Side-chain replacements in a nanobody against a leucine zipper domain-containing protein

The target is a leucine zipper domain-containing protein from Gammaproteobacteria, possibly a single domain of it: MNSHKHARLTPMGRALLVSRVLEMGWTVVAASHAAGISCRTGYKWLARFKAEGPSGLLDRSSRPRRMPRAMSAEEQSNLELLRRQRWPLWRIAMRAGRGMGTVSRCMKRLGLSRLASLEP

The starting nanobody is: QVQLQESGGGLVQAGGSLRLSCKASGITSGSYIVTWYRQAPGKERELVALILILGSTATVDSVKGRFTISRDNVQNTVYLEMNNLKPEDTAVYYCNALSSIEGREYWGQGTQVTVSS

The predicted pose of the binder on its target:
């Protein structure tokens, strides 16, 4: 029994699929078959494109996870500046649009969990 | 026959800027996806930026905010504007055109970008 190749689509293959459906009017079934993937996988890439634009087609390893979980070095530096201005964690979380847990873990990594450590 | 010619590479100091061009012949504008790739010595070729047929663009995180891909349909040319260049951007940069109708790829010869520290 022959099995399908299970090669993961490259970003270029994902772009081709999305272009054929959204720019050229192909059905998802046709585009998915041409790409050698299931329709479920085809709909996944279309949904990601609709939610994130073309950036959603890039490899996960070269793209940060959804921002709610990953924090860039620039973002971390901004949170550090706020904490050094003696902002409480809840206020930092509100300003950054992040959960309290994410902010707390970031401050712990930086050694800034307690305001007392920020002696004037 | 489809042919792609990259140009605009060269030697530049860190922090500098370059604009790469990918001129296409034999392709009708608006019928293909264009992607810039780069390959540093001893490394695998990696995607840098792409532009879809209708103009939507993406860049990888390592160059986001520094590189911009754009297309001039009148001249059948795709550009990669590279700002704030870093030594790790040193590579041969390749242009790739993918026909959405045929599913066929075409590659340019590449242009060397070298960023000195």
């Amino acid at each position: 029994m022959n099995s399908h190749k299970h090669a993961r689509l490259t970003p270029m293959g994902r772009a081709l699929l999305v272009s054929r459906v959204l720019e050229m009017g192909w059905t998802v079934v046709a585009a998915s078959h041409a790409a050698g993937i299931s329709c479920r996988t085809g709909y996944k890439w279309l949904a990601r494109f609709k939610a994130e634009g073309p950036s959603g087609l890039l490899d996960r390893s070269s793209r940060p996870r959804r921002m709610p979980r990953a924090m860039s070095a620039e973002e971390q530096s901004n949170l550090e500046l706020l904490r050094r201005q003696r902002w409480p964690l809840w206020r930092i979380a509100m300003r950054a649009g992040r959960g309290m847990g994410t902010v707390s873990r970031c401050m712990k990594r930086l050694g800034l969990s307690r305001l007392a450590s920020l002696e004037p | 026959q489809v042919q792609l010619q990259e140009s605009g590479g060269g030697l530049v100091q860190a922090g500098g800027s370059l604009r790469l061009s990918c001129k296409a012949s034999g392709i009708t504008s608006g019928s293909y996806i264009v992607t810039w790739y780069r390959q540093a010595p001893g490394k695998e070729r990696e995607l840098v930026a792409l532009i879809l047929i209708l103009g939507s663009t993406a860049t990888v995180d390592s160059v986001k905010g520094r590189f911009t891909i754009s297309r001039d349909n009148v001249q059948n040319t795709v550009y990669l504007e590279m700002n704030n260049l870093k030594p790790e951007d040193t590579a041969v940069y390749y242009c790739n055109a993918l026909s959405s109708i045929e599913g066929r790829e075409y590659w340019g010869q590449g242009t060397q970008v070298t960023v000195s520290s």

Nothing here was measured; the structures and the effects on binding all come from computational prediction.

The first round makes the replacements Leu52→Asp/Ile53→Val in the binder's CDR2 (numbering runs sequentially along each chain). Leu52 rests against the target's Ala15 and Phe49, and Ile53 makes a backbone hydrogen bond to target Glu23. The binder bearing this pair is predicted to engage the target far less tightly than the starting design, which remains the reference. The variant cannot be placed reliably. Burying a carboxylate against nonpolar side chains is probably costly, though the valine may contribute.

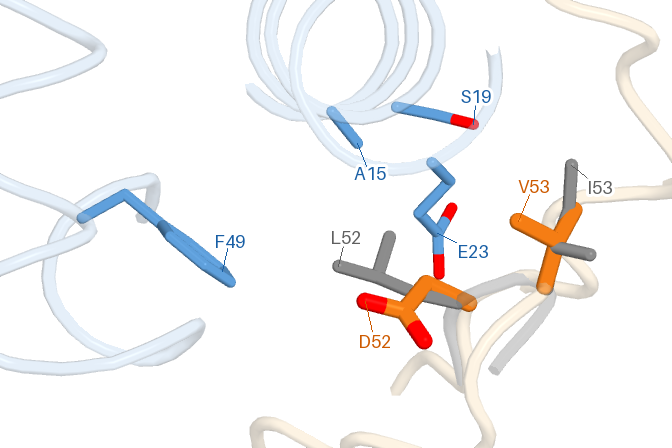
Leu52→Asp/Ile53→Val laid onto the earlier pose, with old side chains gray, new ones orange, and target Ala15, Ser19, Glu23 and Phe49 blue. Only one of the repeated predictions is pictured each time, with dashes for its possible hydrogen bonds; the text follows the consensus of the predictions, so the two can differ.

Leu52→Thr changes only the leucine beside target Ala15 and Phe49. It is predicted to weaken binding greatly, and the reference stays. Again no trustworthy pose emerges. Threonine is uncharged, so charge cannot be the only hazard here; a short, polar side chain probably fails to cover the nonpolar patch.

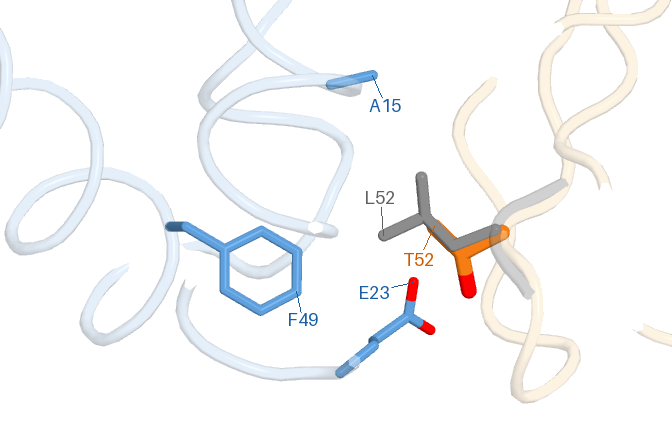
Leu52→Thr laid onto the earlier pose, near target Ala15, Glu23 and Phe49.

Next comes Leu54→Arg/Ser100→Thr. Leu54, in CDR2, lies against target Glu23 and makes a backbone hydrogen bond to it. Ser100, in CDR3, hydrogen-bonds to target Ser19, makes a backbone hydrogen bond to Arg20 and touches Met24. The variant shows a gain in predicted affinity and becomes the reference. Arg54 keeps the leucine's contacts. Thr100 holds on to Arg20 and Met24 but trades the Ser19 bond for packing against target Leu16, while binder Ile101 loses touch with Met24. A positive charge near Glu23 or an added methyl against Leu16 could explain the gain; the two are not separated.

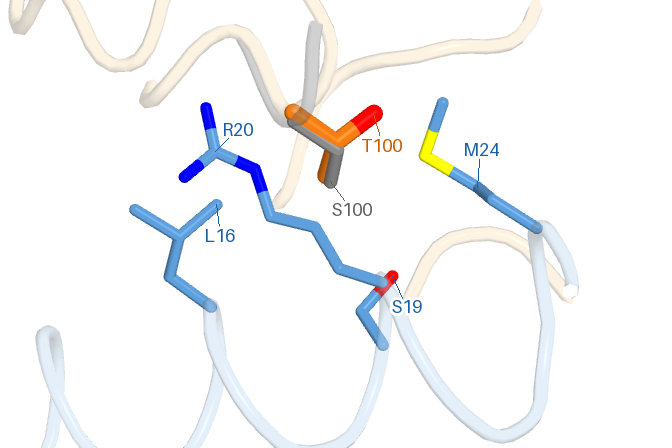
Ser100→Thr among target Leu16, Ser19, Arg20 and Met24.

Ile101→Leu/Gly103→Phe lies further along CDR3, where Ile101 makes a backbone hydrogen bond to target Arg20 and Gly103 only grazes Leu16 and Arg20. The variant's computed affinity falls steeply, and it is dropped. With no dependable pose, the cause is uncertain: a ring may not fit where glycine sat, or either replacement may reshape the loop.

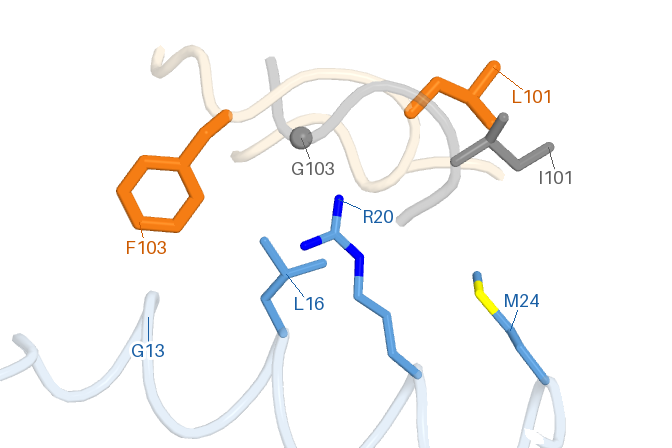
Ile101→Leu/Gly103→Phe with target Gly13, Leu16, Arg20 and Met24.

Leu98→Asp/Thr100→Asn also alters CDR3. Leu98 covers target Met12 and Leu16, and Thr100 meets Leu16, Arg20 and Met24. With this pair, the modelled association seems to deteriorate badly, so the reference stands. The binder finds no convincing position, plausibly because both new side chains bring strongly polar groups to a greasy stretch of helix.

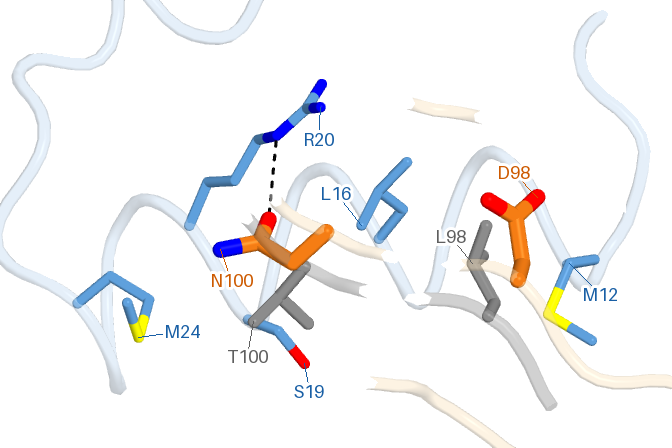
Leu98→Asp/Thr100→Asn beside target Met12, Leu16, Arg20 and Met24.

Back in CDR2, Leu52→Asp/Ala58→Lys replaces a leucine now resting on target Phe49 and an alanine set against target Pro54 and Leu58. The pair is predicted to be highly detrimental to binding and is discarded. No reliable contacts can be read, but both replacements would put charges against hydrocarbon, with little to repay the loss of their water.

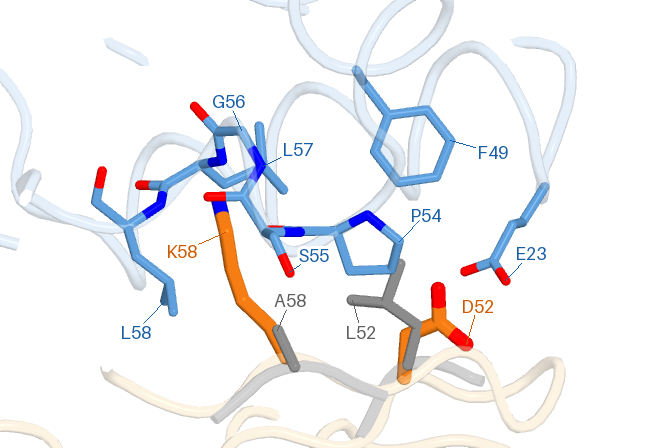
Leu52→Asp/Ala58→Lys laid onto the earlier pose, near target Phe49, Pro54 and Leu58.

Glu102→Ala trims a CDR3 residue that just brushes target Arg20. The binder bearing it is expected to engage the target about as tightly as the reference, which keeps its glutamate. Ala102 makes the same glancing contact. Despite the opposite charges, Glu102 apparently gains little from its proximity to Arg20.

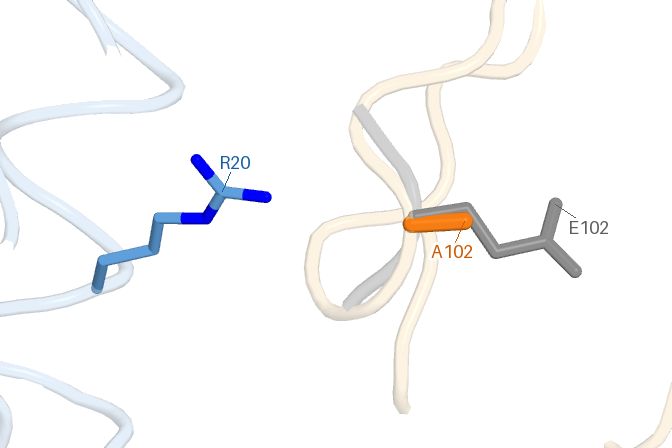
Glu102→Ala near target Arg20, with the old binder laid onto the new pose.

Thr35→Met lengthens a CDR1 side chain that touches target Met12. It is predicted to weaken binding and is not kept. Met35 reaches target Pro11 as well as Met12, so the contacts alone do not explain the loss. The longer chain may be cramped.

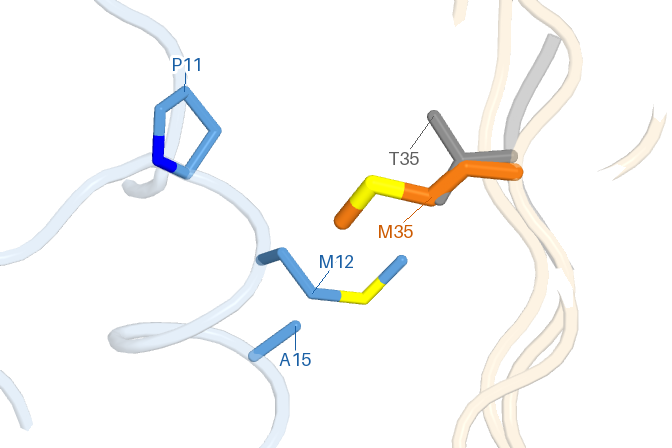
Thr35→Met with target Pro11, Met12 and Ala15.

Arg54→Tyr/Thr100→Trp puts aromatic rings at the CDR2 position on target Glu23 and the CDR3 position on Leu16, Arg20 and Met24. The result is a large loss of predicted affinity, and the reference is unchanged. The pose is too uncertain to interpret. Tryptophan may be too bulky against the helix, and the charge near Glu23 may be missed.

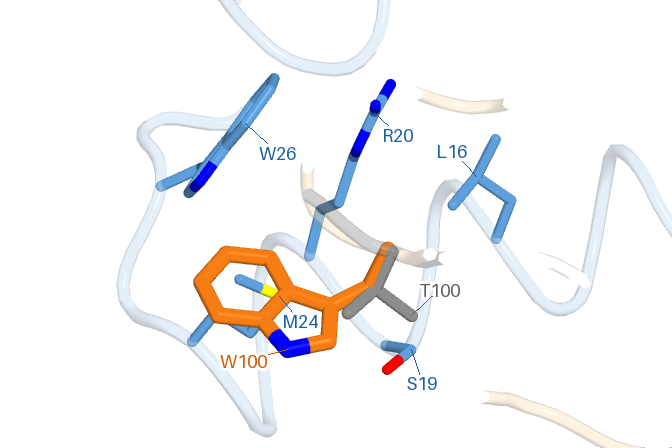
Thr100→Trp laid onto the earlier pose, near target Leu16, Arg20, Met24 and Trp26.

The next round is Ser56→Trp/Thr57→Phe in CDR2. Ser56 sits against target Pro54, which Thr57 scarcely reaches. The variant's predicted affinity increases, and it becomes the reference. Trp56 lies against target Leu22, Glu23 and Phe49, and Ile33 in the binder's CDR1 picks up target Leu16. Phe57 still only skims Pro54. Burial of the broad indole is the likelier source of the gain, although neither replacement is tested alone.

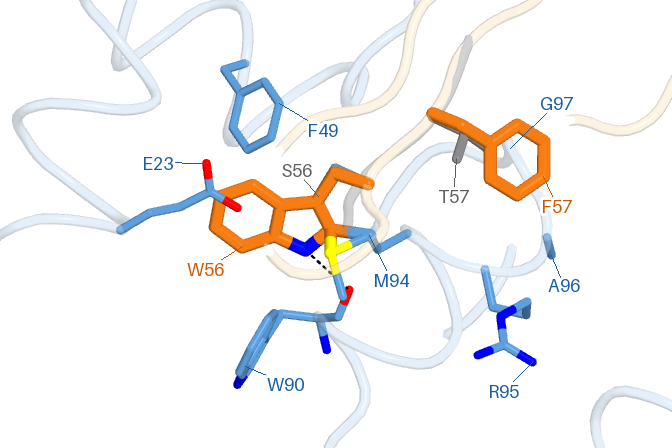
Ser56→Trp/Thr57→Phe near target Glu23, Phe49, Trp90 and Met94, with the old binder laid onto the new pose.

Ile53→His changes a CDR2 residue that both leans on target Glu23 and makes a backbone hydrogen bond to it. With histidine, the modelled association seems to deteriorate, so isoleucine stays. His53 hardly meets Glu23, and binder Leu52 comes away from target Phe49. This suggests that the side chain at 53 helps position the loop, so that even a backbone bond depends on it.

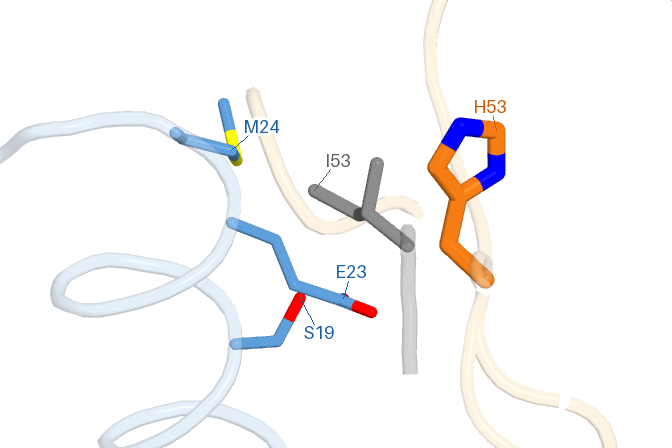
Ile53→His beside target Ser19, Glu23 and Met24.

Trp56→Leu/Ala58→Glu replaces the indole on target Leu22, Glu23 and Phe49, and the alanine on target Pro54, Ser55 and Leu58. The pair is predicted to be strongly detrimental and is set aside. Leu56 keeps Phe49 and meets target Trp90 and Met94, but leaves Leu22 and Glu23; Glu58 keeps only Pro54 and Ser55. Binder Ile33 loses target Leu16, though framework Leu47 reaches target Leu58 and binder Arg54 gains a hydrogen bond to the Glu23 backbone. The smaller side chain at 56, the acid beside a largely nonpolar surface, or both could be responsible.

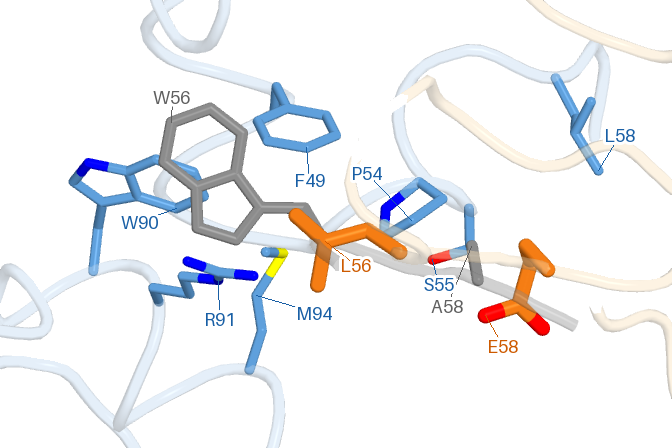
Trp56→Leu/Ala58→Glu with target Phe49, Pro54, Ser55, Leu58, Trp90 and Met94.

Leu52→Gln/Trp56→Val changes the same tryptophan along with the leucine, which here touches target Ala15, Glu23 and Phe49. This binder is predicted to engage the target far less tightly than the reference and is not carried forward. Gln52 touches Ala15 and hydrogen-bonds to its backbone, while Val56 meets only target Met94. Binder Leu50 gains Ala15, but Ile33 loses target Ser19 and Ile53 loses its bond to Glu23. Neither new residue covers Phe49, and the added hydrogen bond probably cannot make up for the lost packing.

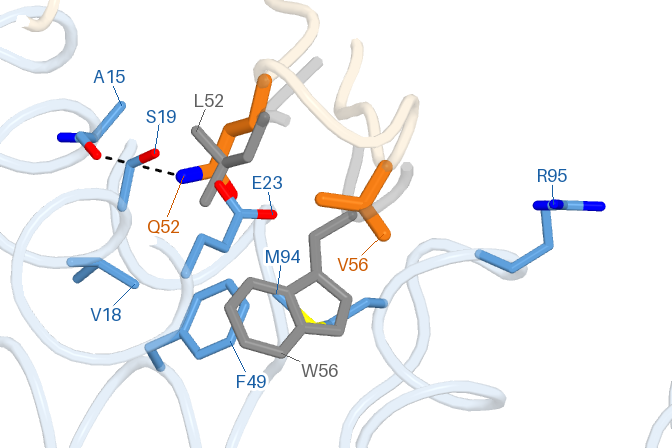
Leu52→Gln/Trp56→Val with target Ala15, Ser19, Glu23, Phe49 and Met94.

Trp56→Val/Thr100→Tyr removes the indole from target Leu22, Glu23 and Phe49 and enlarges the CDR3 residue on Leu16, Arg20 and Met24. It is predicted to weaken binding severely, and the reference holds. Val56 instead contacts target Pro54, Asn78 and Leu82, and Tyr100 retains Arg20 and Met24 but not Leu16. Binder Asn96 gains target Met12, while Ile53 stops packing against Glu23. The loss of Trp56 is again a likely cause, though it never occurs without a second replacement.

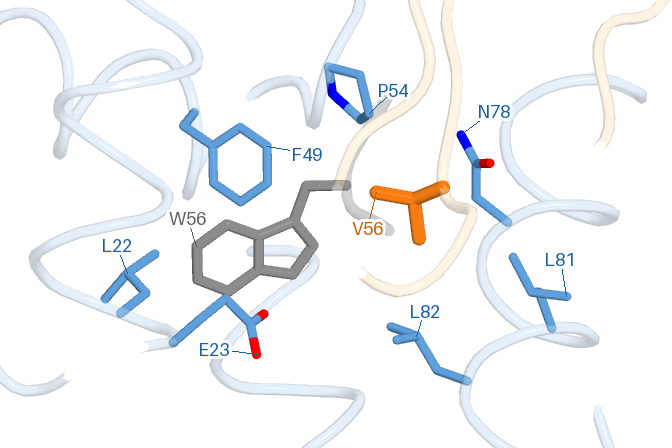
Trp56→Val with target Leu22, Glu23, Phe49, Pro54, Asn78 and Leu82.

Leu52→Phe puts a ring in place of the leucine on target Ala15, Glu23 and Phe49. It brings a gain in predicted affinity and becomes the reference. Phe52 keeps those partners and adds target Val18, Ser19, Pro54 and Leu57. Elsewhere, binder Leu47 gains target Leu58 and Ile33 loses Leu16. The phenyl ring appears to fill a mostly hydrophobic pocket between helices that leucine only partly occupies.

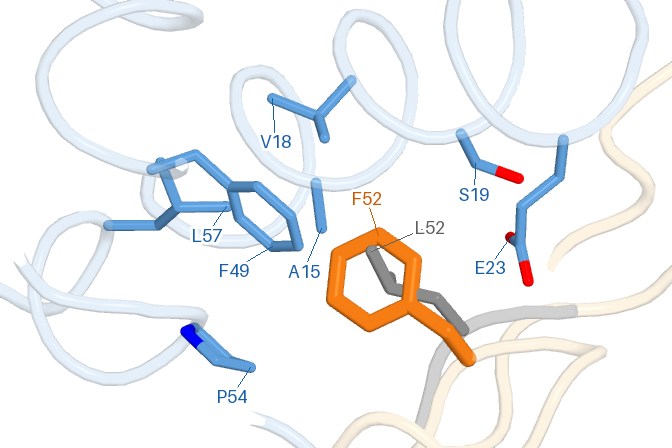
Leu52→Phe among target Ala15, Val18, Ser19, Glu23, Phe49, Pro54 and Leu57.

Phe52→Trp enlarges the ring in that same pocket. The variant's computed affinity decreases, so phenylalanine stays. Trp52 retains most of the contacts and adds a hydrogen bond to the backbone of target Ala15, but loses Val18. The indole is probably too large to seat as well.

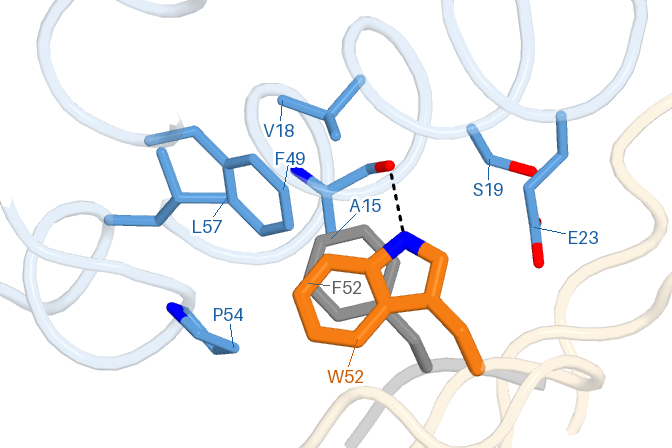
Phe52→Trp among target Ala15, Val18, Ser19, Glu23, Phe49, Pro54 and Leu57.

The best design overall carries Leu52→Phe/Leu54→Arg/Ser56→Trp/Thr57→Phe/Ser100→Thr. It is predicted to bind far better than the starting nanobody, and its interface is modelled with confidence.

Its sequence is: QVQLQESGGGLVQAGGSLRLSCKASGITSGSYIVTWYRQAPGKERELVALIFIRGWFATVDSVKGRFTISRDNVQNTVYLEMNNLKPEDTAVYYCNALSTIEGREYWGQGTQVTVSS

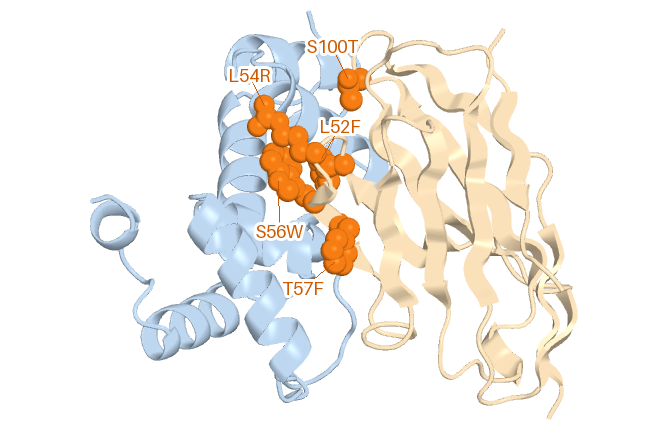
The final complex, with the target pale blue, the binder pale orange and the side chains that differ from the start as orange spheres.

The predictions favor a binder that covers the nonpolar surface around target Phe49 with aromatic side chains from CDR2. The clearest preference is at binder position 52, where phenylalanine does better than leucine or tryptophan, and threonine does far worse than leucine. Tryptophan is favored at 56, on the evidence of paired replacements, and in the final model spans target Leu22, Glu23, Phe49, Trp90 and Met94. Between these rings, Ile53 and Arg54 hold target Glu23 through backbone hydrogen bonds, while the small Ala58 fits against target Pro54 and Ser55.

Along the target helix bearing Met12, Leu16, Arg20 and Met24, the favored binder uses modest side chains: Thr35, Leu98 and Thr100 for packing, with backbone hydrogen bonds from Thr100 and Ile101 to Arg20. The predictions argue directly against methionine at binder position 35 and histidine at 53. Less certainly, because the replacements came in pairs, they argue against charges at 52, 58 and 98, large rings at 100 and 103, and shrinking Trp56. An extra contact or hydrogen bond is not enough by itself; what they favor is a side chain whose size and polarity match its site.